# Mutating a nanobody against a bacterial DUF2442 protein

The target is a bacterial DUF2442 domain-containing protein, possibly just one domain of it: MPTLTNSKTQTVFATGVHFDKNMLYVSLNDHREICLPVDRIGWLDWLAKATPEQRANWSLESGGFAIYWEDLDDGIEVCHILSMQPLS

The starting design is a 125-residue nanobody: QVQLVESGGGLVQPGGSLRLSCAASGFFFRAYGMNWVRQPPGKGLEWVSDINSDGTITTYADSVEGRFTIIRDNDKKMVYLQMTSLKTEDTAVYYCARGGFGDGHTTDLENLVYEGQGTQVTVSS

All structures and outcomes here are computed predictions, untested by experiment. Numbering is sequential along each chain, with no antibody scheme applied.

The nanobody sits against a largely acidic set of target strands, mostly through its first binding loop, CDR1. There Phe28 lies across the site, Arg30 forms a salt bridge with target Asp74, and Phe27, Ala31 and Tyr32 add contacts on either side. Framework Lys77 pairs with target Asp73, while Phe101 of CDR3 rests on target Ser62, Phe65 and Ala66. All mutations are in the nanobody, and the starting design is the first lead.

## 1. p.Phe28Leu and p.Arg30His

Phe28 lies against target Ala66, Tyr68 and Asp74 through Glu77. Arg30 pairs with Asp74 and hydrogen-bonds to the target's Gly75 backbone. Together, the mutations have little effect on predicted binding and are not kept.

Leu28 touches Asp74 and Gly75 and gains a backbone hydrogen bond to target Glu61, while His30 only grazes the surface. A gain at one position may offset a loss at the other.

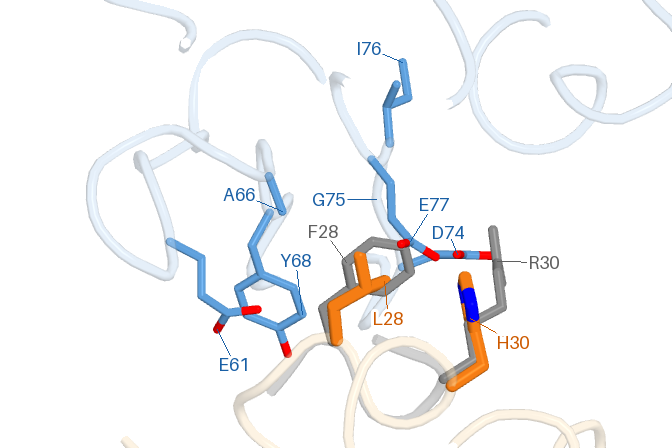
p.Phe28Leu and p.Arg30His near Glu61, Asp74 and Gly75, with old side chains gray, new ones orange and target residues blue. Only one of the repeated predictions is pictured each time, with dashes for its possible hydrogen bonds; the description keeps to bonds found in a majority of the models.

## 2. p.Gly26Ala and p.Phe27Leu

Gly26 brushes target Tyr68 and Asp73, and the Phe27 backbone hydrogen-bonds to Tyr68. This candidate is predicted to grip the target far less firmly than the current lead.

No reliable bound arrangement emerges. Either mutation could disturb the shape of CDR1.

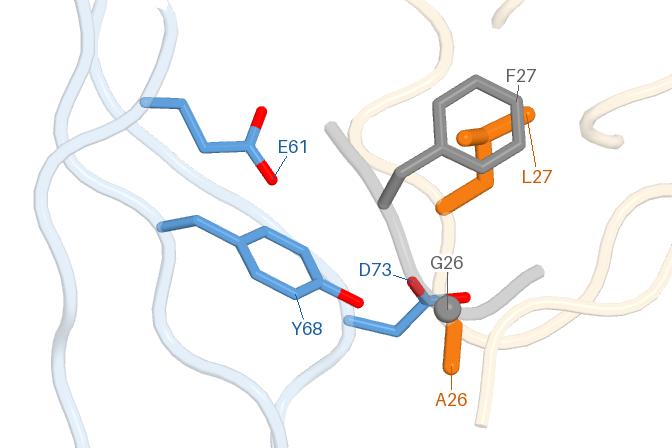
p.Gly26Ala and p.Phe27Leu overlaid on the lead's pose, near target Glu61, Tyr68 and Asp73.

## 3. p.Ala31His and p.Tyr32Asn

Ala31 rests on target Glu77, and Tyr32 hydrogen-bonds to target Glu61. Computed affinity after these mutations turns out much lower.

The nanobody cannot be placed with confidence. Histidine may crowd Glu77, or asparagine may fall short of Glu61.

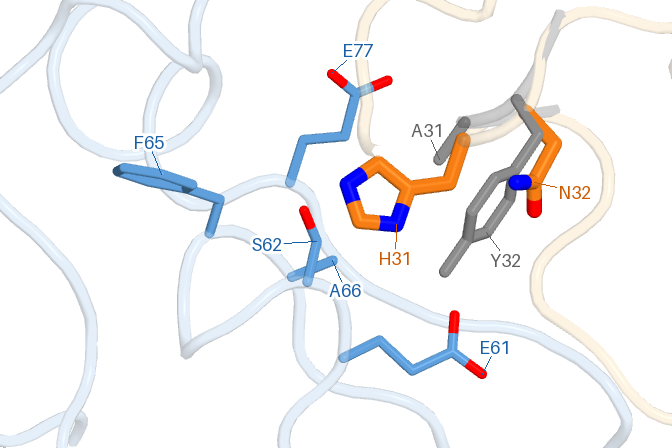
p.Ala31His and p.Tyr32Asn overlaid on the lead's pose, near target Glu61 and Glu77.

## 4. p.Phe28Val and p.Ala31Asn

Phe28 covers the patch around target Gly75, and Ala31 meets target Glu77. The call for this pair: predicted binding is down.

The binding geometry is uncertain. Valine's branching close to the backbone, or asparagine's added size and polarity, may suit the loop poorly.

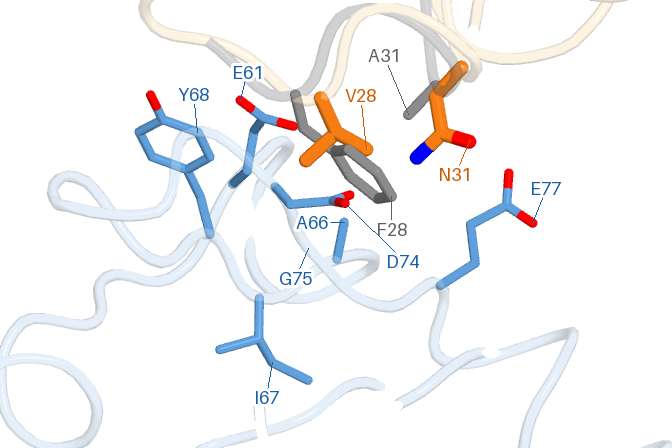
p.Phe28Val and p.Ala31Asn near target Tyr68, Gly75 and Glu77.

## 5. p.Phe27Arg

Phe27 holds target Tyr68 through a backbone hydrogen bond. With p.Phe27Arg applied, binding is expected to be sharply reduced.

No dependable complex results, even though a positive charge might seem to suit this acidic site. Arginine could make the same backbone bond, so the phenyl ring probably serves to organize the loop.

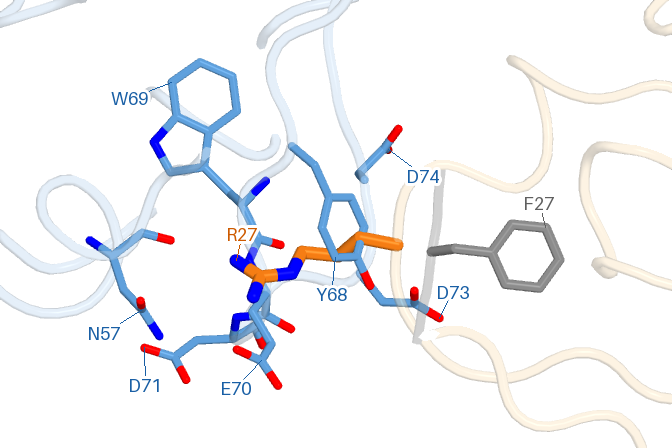
p.Phe27Arg overlaid on the lead's pose, near target Tyr68, Glu70 and Asp73.

## 6. p.Gly26Lys and p.Phe101Tyr

Gly26 skims target Tyr68 and Asp73, while Phe101 sits on target Ser62, Phe65 and Ala66. The pair under evaluation gives a tighter predicted binder, which becomes the current lead.

Lys26 forms a salt bridge with target Glu70. Tyr101 stays on Ser62 and Phe65 and hydrogen-bonds to target Glu77, and Tyr32 gains a bond to Ser62. Both new side chains give a carboxylate a partner, so either could account for the gain.

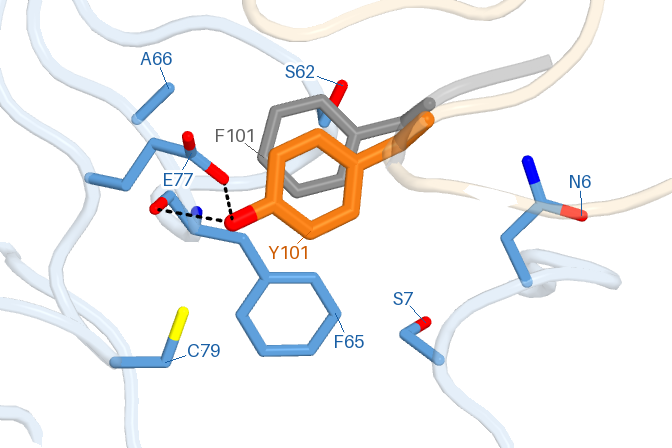
p.Phe101Tyr near target Ser62, Phe65 and Glu77.

## 7. p.Lys26Tyr and p.Phe28Arg

Lys26 pairs with target Glu70. Phe28 covers the central patch and, in this lead, bonds through its backbone to target Glu61. The mutations greatly weaken predicted binding.

The nanobody's placement is unresolved. Tyrosine cannot form the salt bridge, and arginine may be costly to bury where the ring sits.

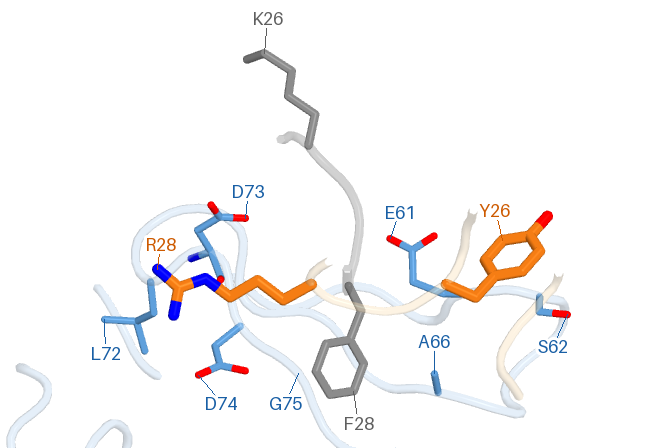
p.Lys26Tyr and p.Phe28Arg near target Glu61, Asp73 and Asp74.

## 8. p.Phe28Tyr

The Phe28 ring contacts target Ala66, Tyr68 and Asp74 through Glu77. Adding a hydroxyl yields a candidate modelled to grip less firmly than the current lead.

Tyr28 hydrogen-bonds to the target's Gly75 backbone, but Arg30 loses both Gly75 and Asp74, and Lys77 loses its bond to the target's Asp73 backbone. The hydroxyl seems to displace more valuable interactions than it adds.

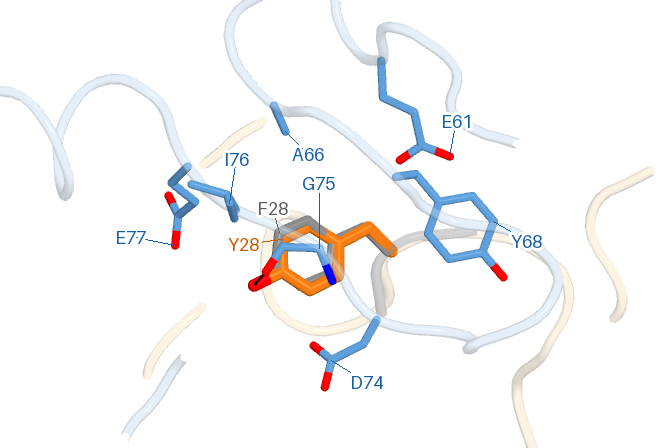
p.Phe28Tyr near target Asp74, Gly75 and Ile76.

## 9. p.Phe27Lys and p.Ala31His

The Phe27 backbone bonds to target Tyr68, and Ala31 touches target Glu77. Predicted affinity with both mutations turns out far lower.

No trustworthy pose is found. Losing the ring could unsettle CDR1, as suspected in candidate 5, though histidine may contribute.

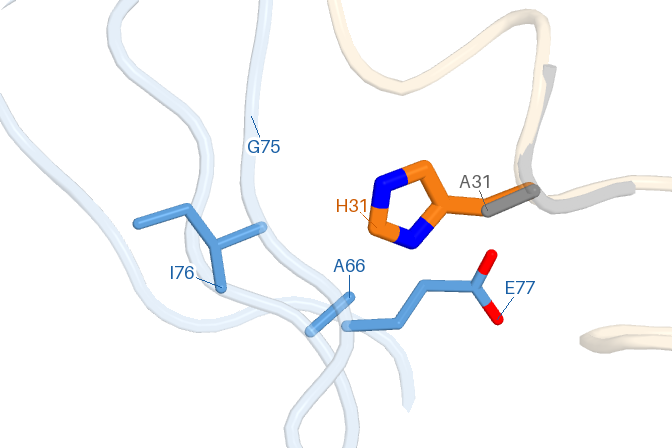
p.Ala31His overlaid on the lead's pose, near target Ala66 and Glu77.

## 10. p.Phe27Leu and p.Gly100Asn

Phe27 makes its backbone bond to target Tyr68, whereas Gly100 in CDR3 has no lasting target contact. The call here: computed binding is down steeply.

As in the other Leu27 candidate, the complex is poorly defined. Hydrophobicity alone may not replace the ring, although neither candidate isolates the leucine.

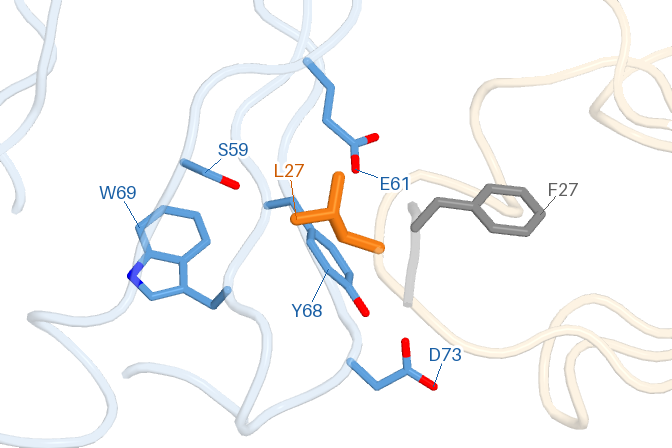
p.Phe27Leu overlaid on the lead's pose, near target Tyr68 and Asp73.

## 11. p.Phe28Leu

Phe28 spreads over target Ala66, Tyr68 and Asp74 through Glu77, with a backbone bond to Glu61. With p.Phe28Leu alone, predicted binding is enhanced, and this becomes the current lead.

Leu28 keeps the Glu61 bond but rests only on Asp74 and Gly75. Fewer contacts do not explain a gain, but a smaller side chain may let the loop seat more comfortably. In candidate 1, His30 may have masked this benefit.

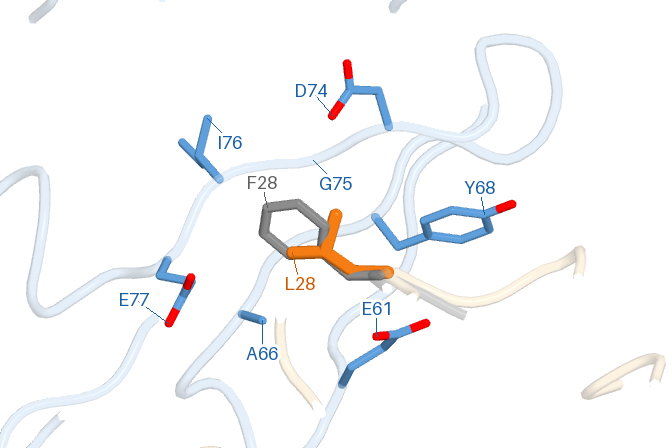
p.Phe28Leu near target Glu61, Asp74 and Gly75.

## 12. p.Arg30Phe

Arg30 pairs with target Asp74 and bonds to the Gly75 backbone. The mutation under evaluation gives a much looser predicted binder than the current lead.

Phe30 merely leans on target Glu77. Both polar links are gone, and a nonpolar ring is probably a poor substitute among these carboxylates.

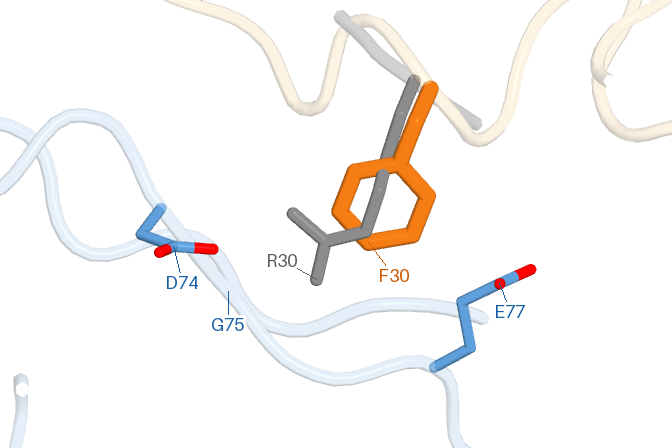
p.Arg30Phe near target Asp74, Gly75 and Glu77.

## 13. p.Asn52Val

Asn52, in CDR2, makes no persistent contact with the target. p.Asn52Val has essentially no effect on predicted binding and is not carried forward.

Valine does not engage the target either, which likely explains the tolerance.

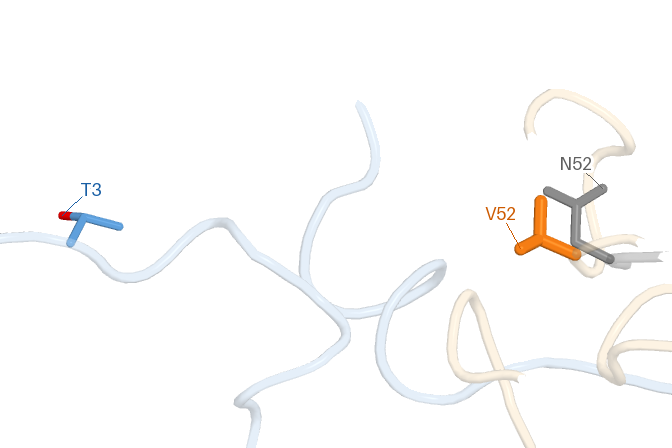
p.Asn52Val with target Thr3.

## 14. p.Leu28Asn and p.Ala31Met

Leu28 sits on target Asp74 and Gly75, and Ala31 on target Glu77. The resulting candidate is expected to grip far less firmly than the current lead.

It settles into no convincing pose. A polar group at 28 or extra bulk at 31 could be responsible.

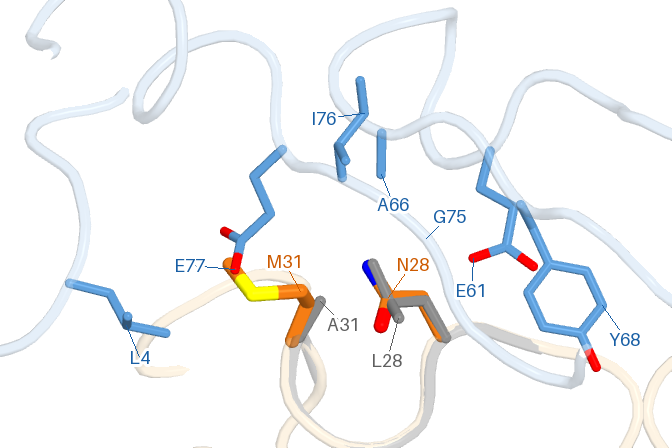
p.Leu28Asn and p.Ala31Met overlaid on the lead's pose, near target Gly75 and Glu77.

## 15. p.Leu28Met

Leu28 contacts target Asp74 and Gly75, and its backbone bonds to target Glu61. Modelled affinity following p.Leu28Met turns out lower.

Met28 keeps Glu61 and Gly75 but trades Asp74 for target Ile76 and Glu77. Phenylalanine also reaches these two, suggesting that a longer reach brings no advantage here.

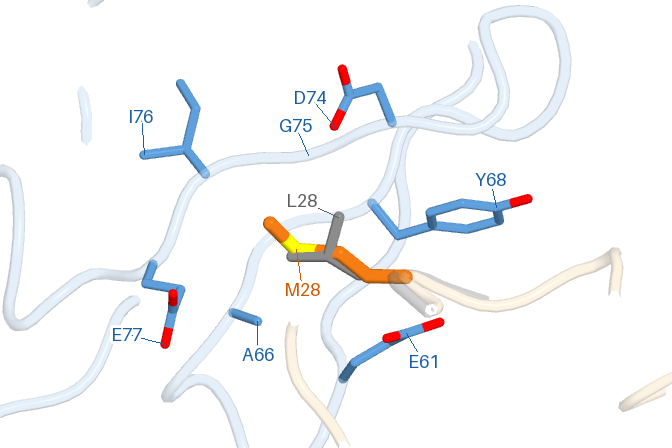
p.Leu28Met near target Gly75, Ile76 and Glu77.

## 16. p.Arg30Glu and p.Tyr32Leu

Arg30 holds target Asp74 and Gly75, while Tyr32 hydrogen-bonds to target Glu61 and Ser62. The call for these mutations: predicted binding is far down.

No interface can be read reliably. Glutamate likely repels Asp74, and leucine has no hydroxyl to offer, so both are suspect.

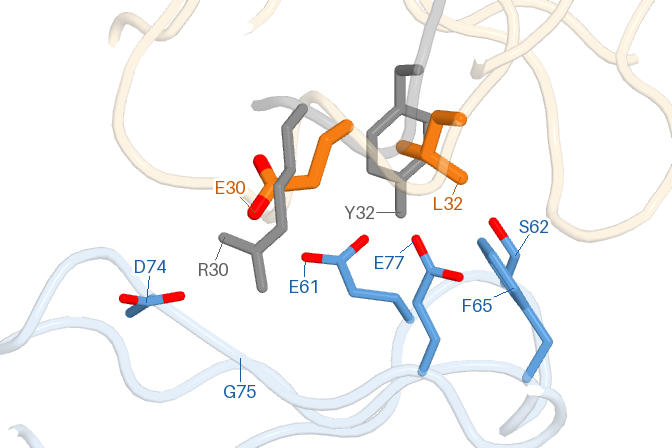
p.Arg30Glu and p.Tyr32Leu near target Glu61, Ser62 and Asp74.

## 17. p.Lys26Gln and p.Asn52Ser

Lys26 pairs with target Glu70 and makes a backbone bond to target Tyr68. Asn52 has no stable target partner. With both mutations applied, computed binding is greatly reduced.

Gln26 only brushes the target, and Ser52 stays unengaged. A new bond from Tyr101 to the target's Phe65 backbone does not compensate. Since position 52 tolerates valine, losing the lysine is the likelier cause, though that is not tested alone.

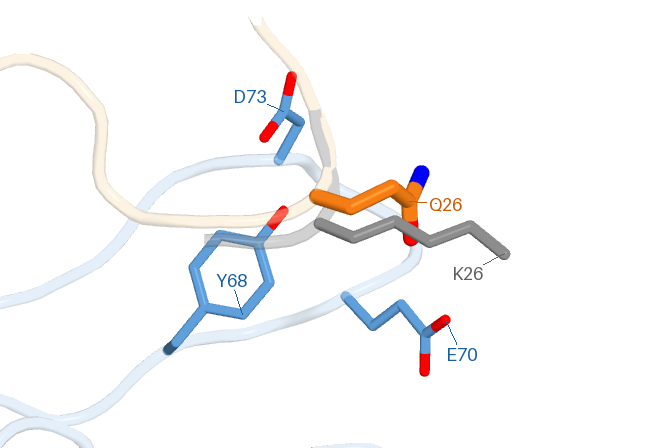
p.Lys26Gln near target Tyr68, Glu70 and Asp73.

## 18. p.Leu28Ala and p.Glu110Asp

Leu28 lies on target Asp74 and Gly75 and bonds to target Glu61. Glu110, in CDR3, has no regular target contact. This pair gives a tighter predicted binder, which becomes the current lead.

Ala28 keeps the backbone bond and touches target Tyr68 and Gly75, while Asp110 stays unengaged. Tyr32 now meets target Ala66, and Ser53 hydrogen-bonds to target Glu77. However, Lys26 loses its Glu70 salt bridge, and both it and Phe27 lose their backbone bonds to Tyr68. Alanine may let the nanobody reseat, though a contribution from Asp110 cannot be excluded.

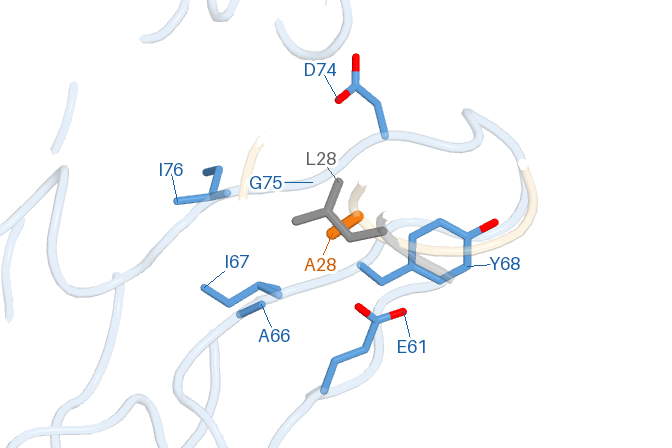
p.Leu28Ala near target Glu61, Tyr68 and Gly75.

## The resulting design

Candidate 18 is the best overall, with far stronger predicted binding than the start and a confidently modelled interface. It carries p.Gly26Lys, p.Phe28Ala, p.Phe101Tyr and p.Glu110Asp.

Its sequence is: QVQLVESGGGLVQPGGSLRLSCAASKFAFRAYGMNWVRQPPGKGLEWVSDINSDGTITTYADSVEGRFTIIRDNDKKMVYLQMTSLKTEDTAVYYCARGGYGDGHTTDLDNLVYEGQGTQVTVSS

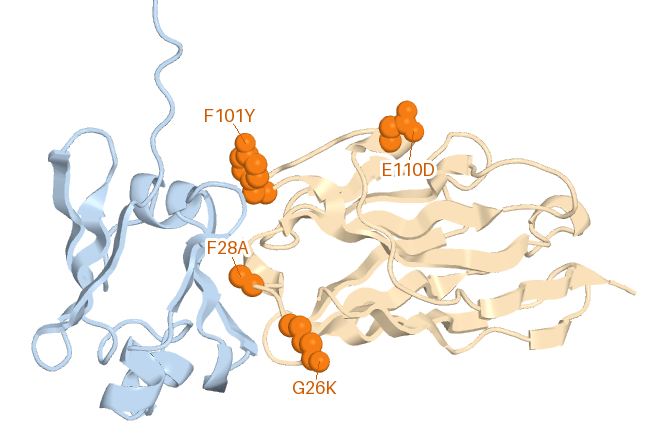
The final complex, with the target pale blue, the nanobody pale orange and side chains that differ from the start as orange spheres.

## What this target wants from a binder

The predictions favor positive charges and hydrogen-bond donors facing the acidic strands. In the final design, Arg30 pairs with target Asp74 and lies against target Trp43 and Gly75, Lys77 pairs with target Asp73, and Tyr32 bonds to target Glu61 and Ser62. Ser53 and the Gly102 backbone bond to target Glu77, while aromatic Tyr101 covers target Ser62 and Phe65. Lysine is the favored residue among those tried at 26, although it ends with only a backbone bond to Asp73, so its salt bridge appears dispensable.

Within CDR1, the predictions favor phenylalanine at 27, probably for loop shape, and a compact nonpolar residue at 28, alanine or leucine, with its backbone bonded to target Glu61. Alanine is the safest choice at 31, though its replacements are only tested alongside other mutations.

The predictions argue against replacing Phe27, putting a nonpolar or acidic residue at 30, or placing a long or polar side chain at 28, where a comfortable fit seems to matter more than broad contact.